Client: The target is a bacterial DUF503 domain-containing protein, or possibly one domain of it: MIIGVLTLDFFLAYSHSLKEKRRFINSFIGRIQHRFNVSVSEVDFQDSWQRARIAVALVNSEGSMVRQVMDKILAEANDYPEAVLSGHKLDLY

The starting nanobody is: QVQLQESGGGLVQAGGSLRLSCAASGSIVSLYTMTWYRQAPGKQREWVATMLPDGRTEYASSVEGRFTLSRDNAKNTVYLQMNSLKPEDTAVYYCNLQTRTAKYWGQGTQVTVSS

Here is the predicted structure of the unmutated complex.
């Protein structure tokens, strides 16, 4: 059993309120959940308008499958137009 | 439609300096977010630094204190001054302009730091 956790850090250059940030969070999480069978949630910076940390979790018997899915999600995050992906980390357990 | 052109890459010894330029079409560098990314062979694209329209800057921890963003609005150009270069800074550097709805990329400029 392999548990993967991808942590994504975003800088939200155009957000000027928690409402605008929430719009980004809901949009990104919804897109990831629509395309991938993963658990995803905001996990830090809840009081910041311009920063977000989102975690993605996946369980599989194969670590290579976890890496493949997380690489696709990372590509989605890099191309998302509303935000700057400022950091990412993949942990396997 | 936005066109971005990077320049200033090259070969430099460790400890050396380079200044990268990103020239944008039109008078837009003060209106949108300008970001530098880099990508080494076999690695994921890595965020380096971002300049906000108001001139505020943010840097990756791996480059903070060594790299400095600046801009010249009259030339519609953003600069990345890279000091104290290390071999691990070797990559293709990409300029990015980001609106609320779209990202625009240049073709990249190669930076190679020899030990």
């Amino acid at each position: 059993m392999i548990i993967g956790v991808l942590t994504l850090d975003f800088f939200l250059a155009y957000s000027h309120s928690l409402k605008e940030k929430r719009r980004f969070i809901n949009s990104f999480i919804g897109r990831i959940q629509h395309r991938f069978n993963v658990s995803v949630s905001e996990v830090d910076f809840q009081d910041s308008w311009q920063r977000a940390r989102i975690a993605v979790a996946l369980v599989n018997s194969e670590g290579s499958m976890v890496r493949q899915v997380m690489d696709k999600i990372l590509a989605e995050a890099n191309d998302y137009p509303e935000a700057v992906l400022s950091g990412h980390k993949l942990d396997l357990y | 439609q936005v066109q971005l052109q990077e320049s200033g890459g090259g070969l430099v010894q460790a400890g050396g300096s380079l200044r990268l330029s990103c020239a944008a079409s039109g008078s837009i560098v003060s209106l949108y977010t300008m970001t530098w990314y880099r990508q080494a062979p076999g690695k994921q694209r890595e965020w380096v630094a971002t300049m906000l329209p108001d001139g505020r800057t943010e840097y990756a921890s791996s480059v903070e204190g060594r790299f400095t963003l600046s801009r010249d609005n009259a030339k519609n150009t953003v600069y990345l001054q890279m000091n104290s270069l290390k071999p691990e800074d070797t990559a293709v550097y990409y300029c990015n302009l980001q609106t609320r709805t779209a990202k625009y990329w240049g073709q990249g400029t190669q930076v190679t730091v020899s030990s």

Consultant: All structures and outcomes here are computed, and none has been confirmed by experiment.

Client: Numbering sequentially along each chain, the binder's Lys103, in CDR3, packs against target Pro81 and hydrogen-bonds to the backbone of Asn78, Tyr80 and Ala83. Is Lys103Ile a downgrade?

Consultant: No, a predicted upgrade, and it is carried forward. Isoleucine gives up those bonds and rests against target Asp79 and Pro81, while a salt bridge from binder Glu58 to target Arg51 also goes. A compact nonpolar side chain probably suits the proline ring better than a flexible, charged one.

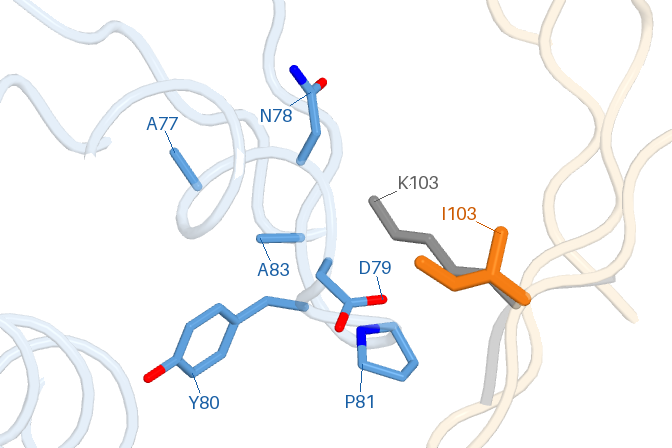
Lys103Ile beside target Asn78, Asp79, Tyr80, Pro81 and Ala83, with the old side chain gray, the new one orange and the target blue. Only one of the repeated predictions is pictured each time, with dashes for its possible hydrogen bonds; a bond that most other predictions lack is treated as absent in the text.

Client: Gln98, in CDR3, makes a backbone hydrogen bond with target Tyr14 and bonds to the backbone of Pro81 and Ala83. How does Gln98Asn rank against the best design so far?

Consultant: The glutamine version is predicted to bind more strongly. Asparagine keeps the Tyr14 and Pro81 bonds and leans on Pro81, but loses Ala83. One carbon shorter, it probably cannot reach both backbone partners.

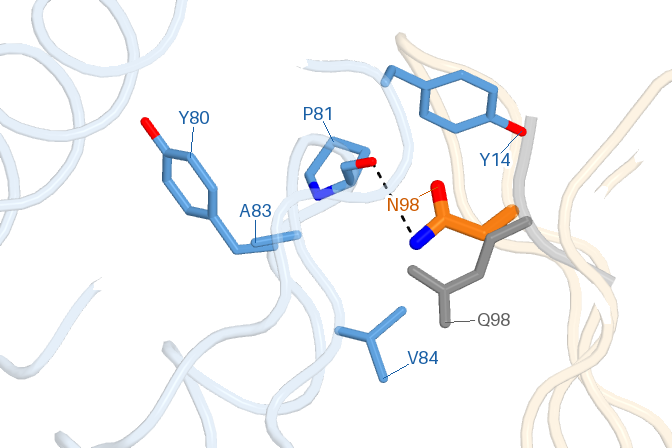
Gln98Asn with target Tyr14, Pro81 and Ala83.

Client: Next door, Thr99 only grazes target Tyr14, Pro81 and Glu82. Any binding benefit from Thr99Gly?

Consultant: None; it is a predicted liability. Glycine grazes the same residues and hydrogen bonds appear elsewhere, but binder Thr33 stops packing on Tyr14. Glycine's flexibility may loosen CDR3.

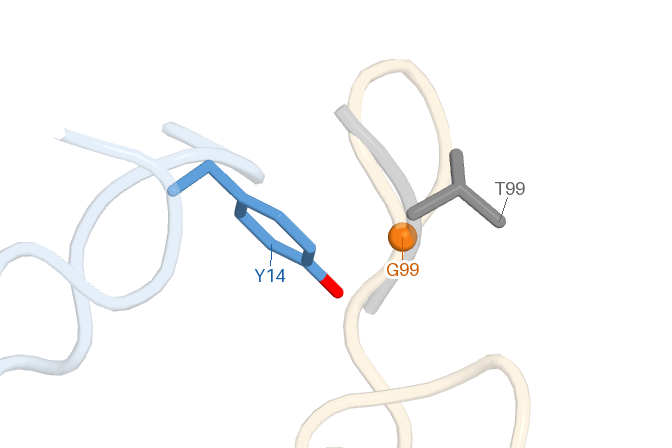
Thr99Gly near target Tyr14.

Client: Thr35, in CDR1, has just a glancing contact with target Val84. Should Thr35Met count as a step down?

Consultant: Yes, a large one in the prediction. The candidate has no reliable placement on the target, so there are no new contacts to read. There may be little room here for a long side chain.

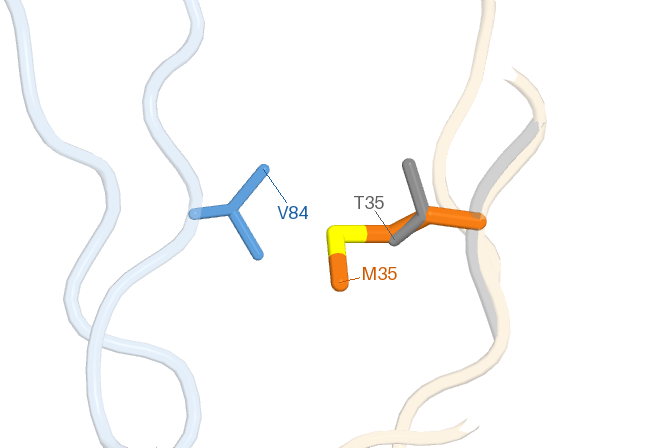
Thr35Met overlaid on the earlier design's pose, by target Val84.

Client: At that same threonine by Val84, which binds more strongly, Thr35Lys or the best design so far?

Consultant: The best design so far, by a wide predicted margin. Again the binding arrangement is uncertain. Since both a nonpolar and a charged replacement fare badly, size is a plausible shared cause.

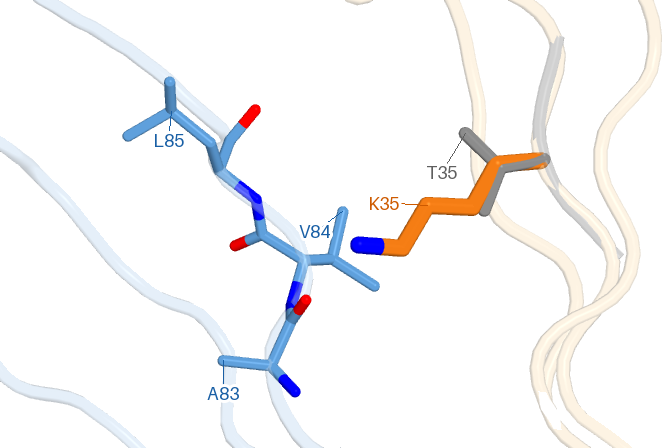
Thr35Lys overlaid on the earlier design's pose, by target Ala83, Val84 and Leu85.

Client: Thr50, in CDR2, brushes target Val84, and Ala102, in CDR3, brushes Pro81. Does Thr50Ala + Ala102Thr help binding?

Consultant: No, it is expected to hurt. Both positions stay marginal. Binder Tyr32 and Trp47 gain packing, but Thr33 loses its packing on target Ala13 and Tyr14, and Gln44 on His88. That shift may be the cost, though neither mutation can be singled out.

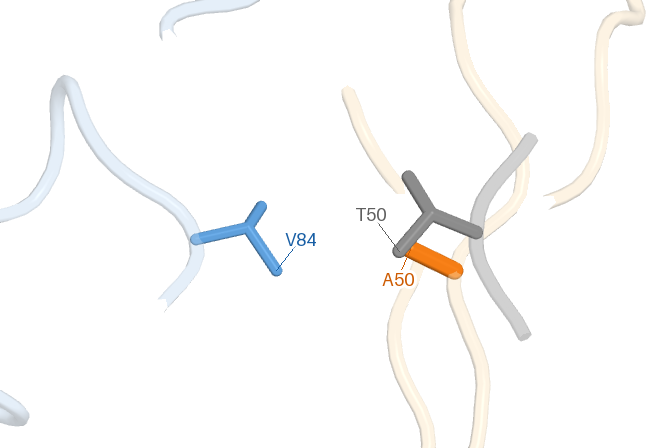
Thr50Ala, from the paired mutations, near target Val84.

Client: Thr33, in CDR1, sits against target Ala13 and Tyr14, hydrogen-bonding to Tyr14 through both backbone and side chain. Is Thr33Tyr a downgrade?

Consultant: Yes, a large predicted one. Tyrosine still touches both residues, extends to target Ala83 and Val84, and bonds to the Glu82 backbone, but its position loses both Tyr14 bonds. Nearby contacts rearrange, with binder Leu52 leaving target Phe11. The broader contact apparently cannot replace threonine's close polar fit.

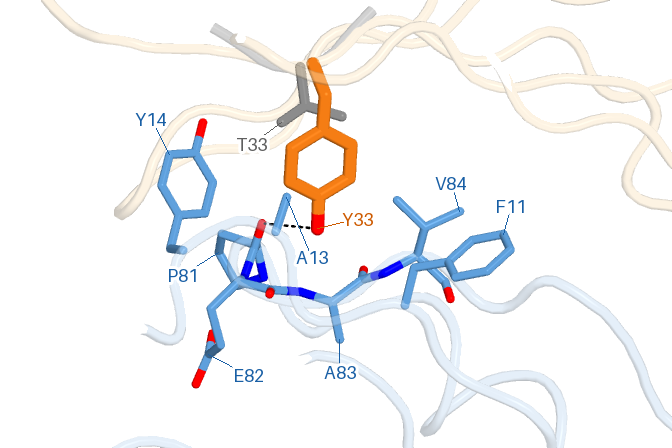
Thr33Tyr among target Ala13, Tyr14, Glu82, Ala83 and Val84.

Client: Ile103 rests on target Asp79 and Pro81. Where does Ile103Tyr rank against the best design so far?

Consultant: Isoleucine is modelled as the stronger binder. Tyrosine packs on target Asp79, Tyr80 and Pro81 and bonds to the Asn78 and Tyr80 backbone. The salt bridge from binder Glu58 returns, while Gln44 loses its packing on target His88. The contacts don't readily explain the drop, but as with lysine, backbone bonds here bring no evident advantage.

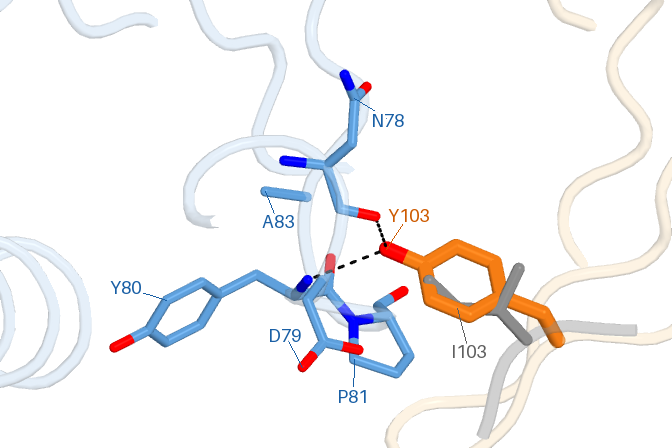
Ile103Tyr with target Asn78, Asp79, Tyr80 and Pro81.

Client: Thr99 skims target Tyr14, Pro81 and Glu82, while binder Arg100 packs on Tyr14 and bonds to its backbone. Anything to gain from Thr99Ile + Arg100Met?

Consultant: No, the pair is a severe predicted liability, with no trustworthy model of the complex. It strips polar groups from adjacent CDR3 positions, which could disturb the loop or its hold on Tyr14. Their separate effects are unknown.

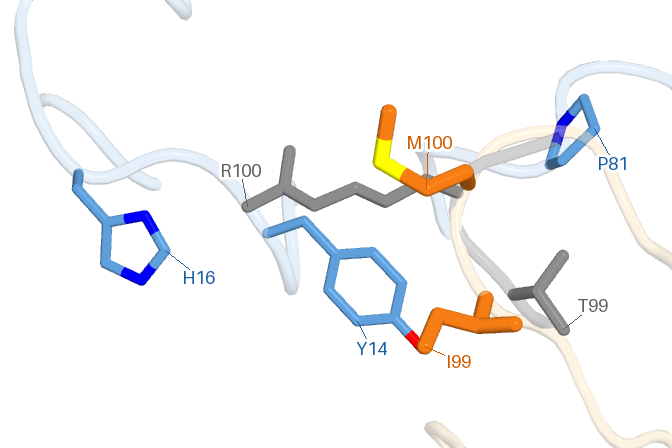
Thr99Ile + Arg100Met overlaid on the earlier design's pose, near target Tyr14, His16 and Pro81.

Client: Tyr32, in CDR1, lightly touches target Tyr14, as binder Ala102 does Pro81. Would Tyr32Ser + Ala102Ser be a step down?

Consultant: No, a predicted step up, and both mutations join Ile103 in the best design so far. The serines hardly touch the target, but binder Arg45 gains a backbone hydrogen bond with target His88, and Gln98 packs on Pro81. Small polar residues may let the loops settle better, though the credit can't be divided.

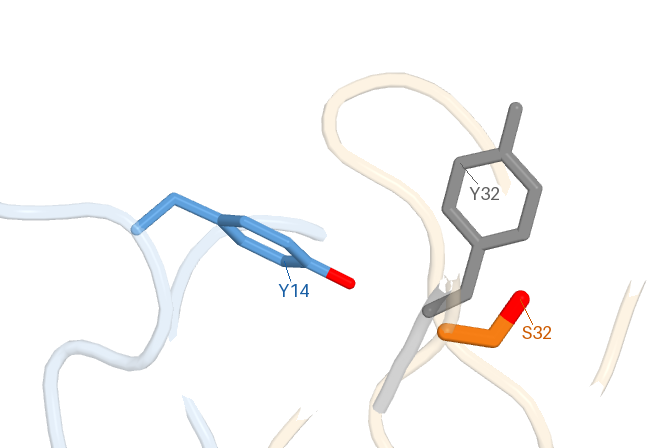
Tyr32Ser, from the paired mutations, near target Tyr14.

Client: In CDR3, Thr99 lies at the edge of target Tyr14, Pro81 and Glu82, and Thr101 at the edge of Pro81. How does Thr99Tyr + Thr101Arg compare with the best design so far?

Consultant: The existing design is predicted to bind far more strongly. The candidate finds no convincing position on the target. These much larger side chains might distort the loop, and either could be responsible.

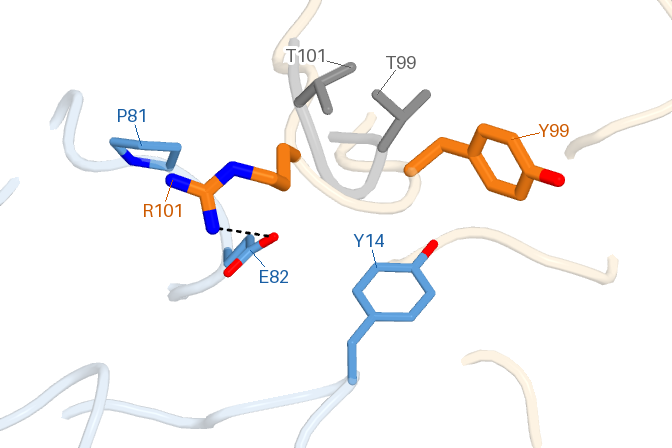
Thr99Tyr + Thr101Arg near target Tyr14, Pro81 and Glu82.

Client: Thr33 now packs on target Ala13 and keeps its bonds to Tyr14, while Thr35 grazes Val84. Any binding benefit from Thr33Val + Thr35Asn?

Consultant: None; the computed loss is large. Valine packs on Ala13 and Tyr14 and keeps the backbone bond, but has no hydroxyl for the side-chain bond. Asparagine presses on Val84. Binder Gln44 and Arg45 lose their contacts with target His88, and Gln98 its packing on Pro81, suggesting a disturbance across the interface.

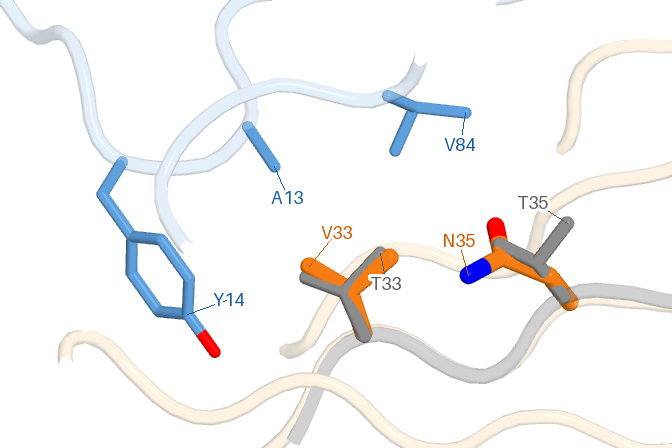
Thr33Val + Thr35Asn with target Ala13, Tyr14 and Val84.

Client: Is Thr99Val on its own a downgrade, given threonine's faint contact with target Tyr14, Pro81 and Glu82?

Consultant: Yes, a steep predicted one, leaving no dependable bound structure. Valine has nearly threonine's shape, with a methyl in place of the hydroxyl. That hydroxyl may support the conformation of CDR3, although the target contacts don't show it.

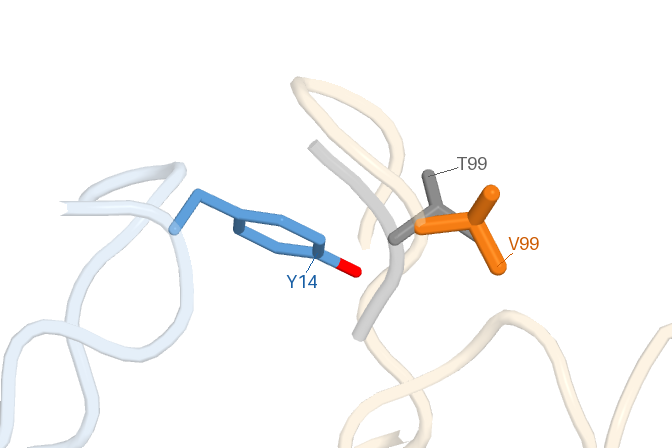
Thr99Val near target Tyr14.

Client: Leu52, in CDR2, currently packs only on target Ala13. Which binds more strongly, Leu52Phe or the best design so far?

Consultant: The candidate appears stronger in the prediction, so Phe52 is kept. It retains Ala13 and reaches target Phe11, which leucine touched in the starting design. The larger aromatic ring probably covers this nonpolar patch more fully.

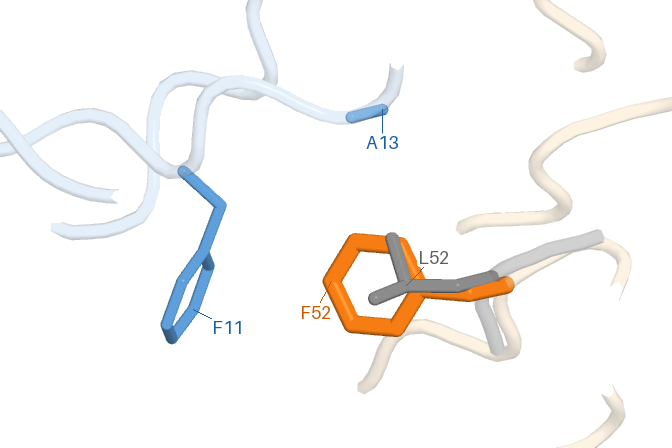
Leu52Phe against target Phe11 and Ala13.

Client: Thr33 still has its packing on target Ala13 and its bonds to Tyr14. Does Thr33Val alone improve binding?

Consultant: No, it is a predicted liability. Valine packs on both residues and retains the backbone bond, but the side-chain bond goes, as does binder Pro53's packing on Tyr14. With shape almost unchanged, the hydroxyl is the likely difference. The loss is smaller than with Thr35Asn alongside, which hints that asparagine added harm, although the parent designs differ.

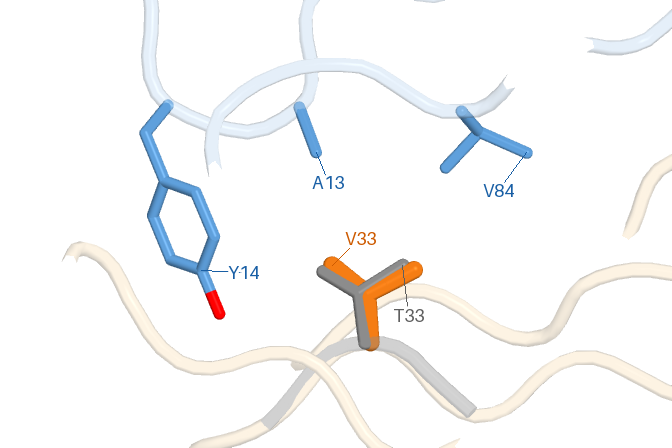
Thr33Val with target Ala13, Tyr14 and Val84.

Client: With Thr99 still just skirting target Tyr14, Pro81 and Glu82, should Thr99His be considered a downgrade?

Consultant: Yes, a large one as modelled. Histidine only grazes Tyr14. Binder Gln98 and Trp105 gain bonds to the target's Glu82 backbone and Asp79, respectively, but Thr33 loses both bonds to Tyr14 and Pro53 its packing there. Polarity alone seems insufficient: position 99 may need threonine's size and hydroxyl together to keep the surrounding loops aligned.

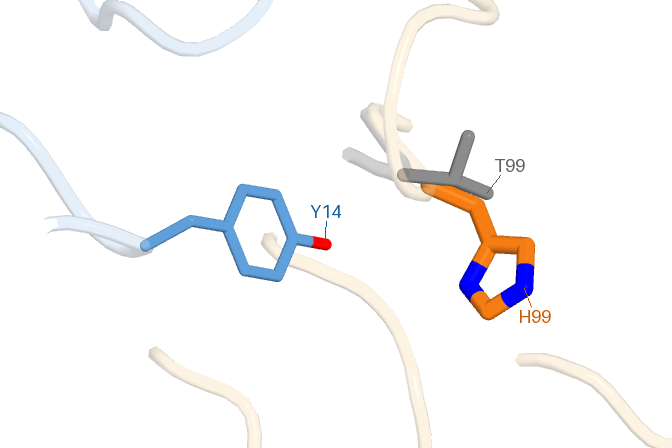
Thr99His near target Tyr14.

Client: Which design comes out best overall?

Consultant: It carries Tyr32Ser + Leu52Phe + Ala102Ser + Lys103Ile, and is predicted to bind far better than the start, with a confidently modelled interface. Its sequence is: QVQLQESGGGLVQAGGSLRLSCAASGSIVSLSTMTWYRQAPGKQREWVATMFPDGRTEYASSVEGRFTLSRDNAKNTVYLQMNSLKPEDTAVYYCNLQTRTSIYWGQGTQVTVSS

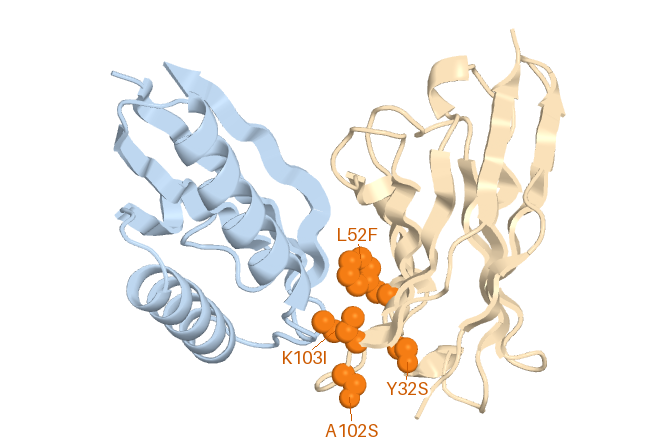
The final complex, with the target pale blue, the binder pale orange and the side chains that differ from the start as orange spheres.

Client: What does this target want from a binder?

Consultant: The predictions favor precise polar contacts around target Tyr14, flanked by nonpolar packing. Binder Thr33 supplies a small hydroxyl-bearing side chain for Tyr14, and Gln98 has the length to bridge to the target backbone at Tyr80, Pro81 and Ala83. Arg100, never changed alone, contacts target Tyr14 and His16. An aromatic ring at binder position 52 suits target Phe11 and Ala13, and isoleucine at 103 suits the Asp79 to Pro81 stretch.

In the binder's framework, left unchanged throughout, Trp47 packs on target Phe11 and Ser86, Tyr37 bonds to the Leu85 backbone, and Gln44 and Arg45 engage His88, with Gln44 also reaching Asp71 and Leu74. Serines at binder positions 32 and 102 are favored as a pair.

The predictions argue against bulk or a missing hydroxyl at 33, shortening Gln98, and replacing Thr35 or Thr99. Those two threonines hardly touch the target, yet every candidate that alters either ranks lower, so a light contact does not mean a position is free to change.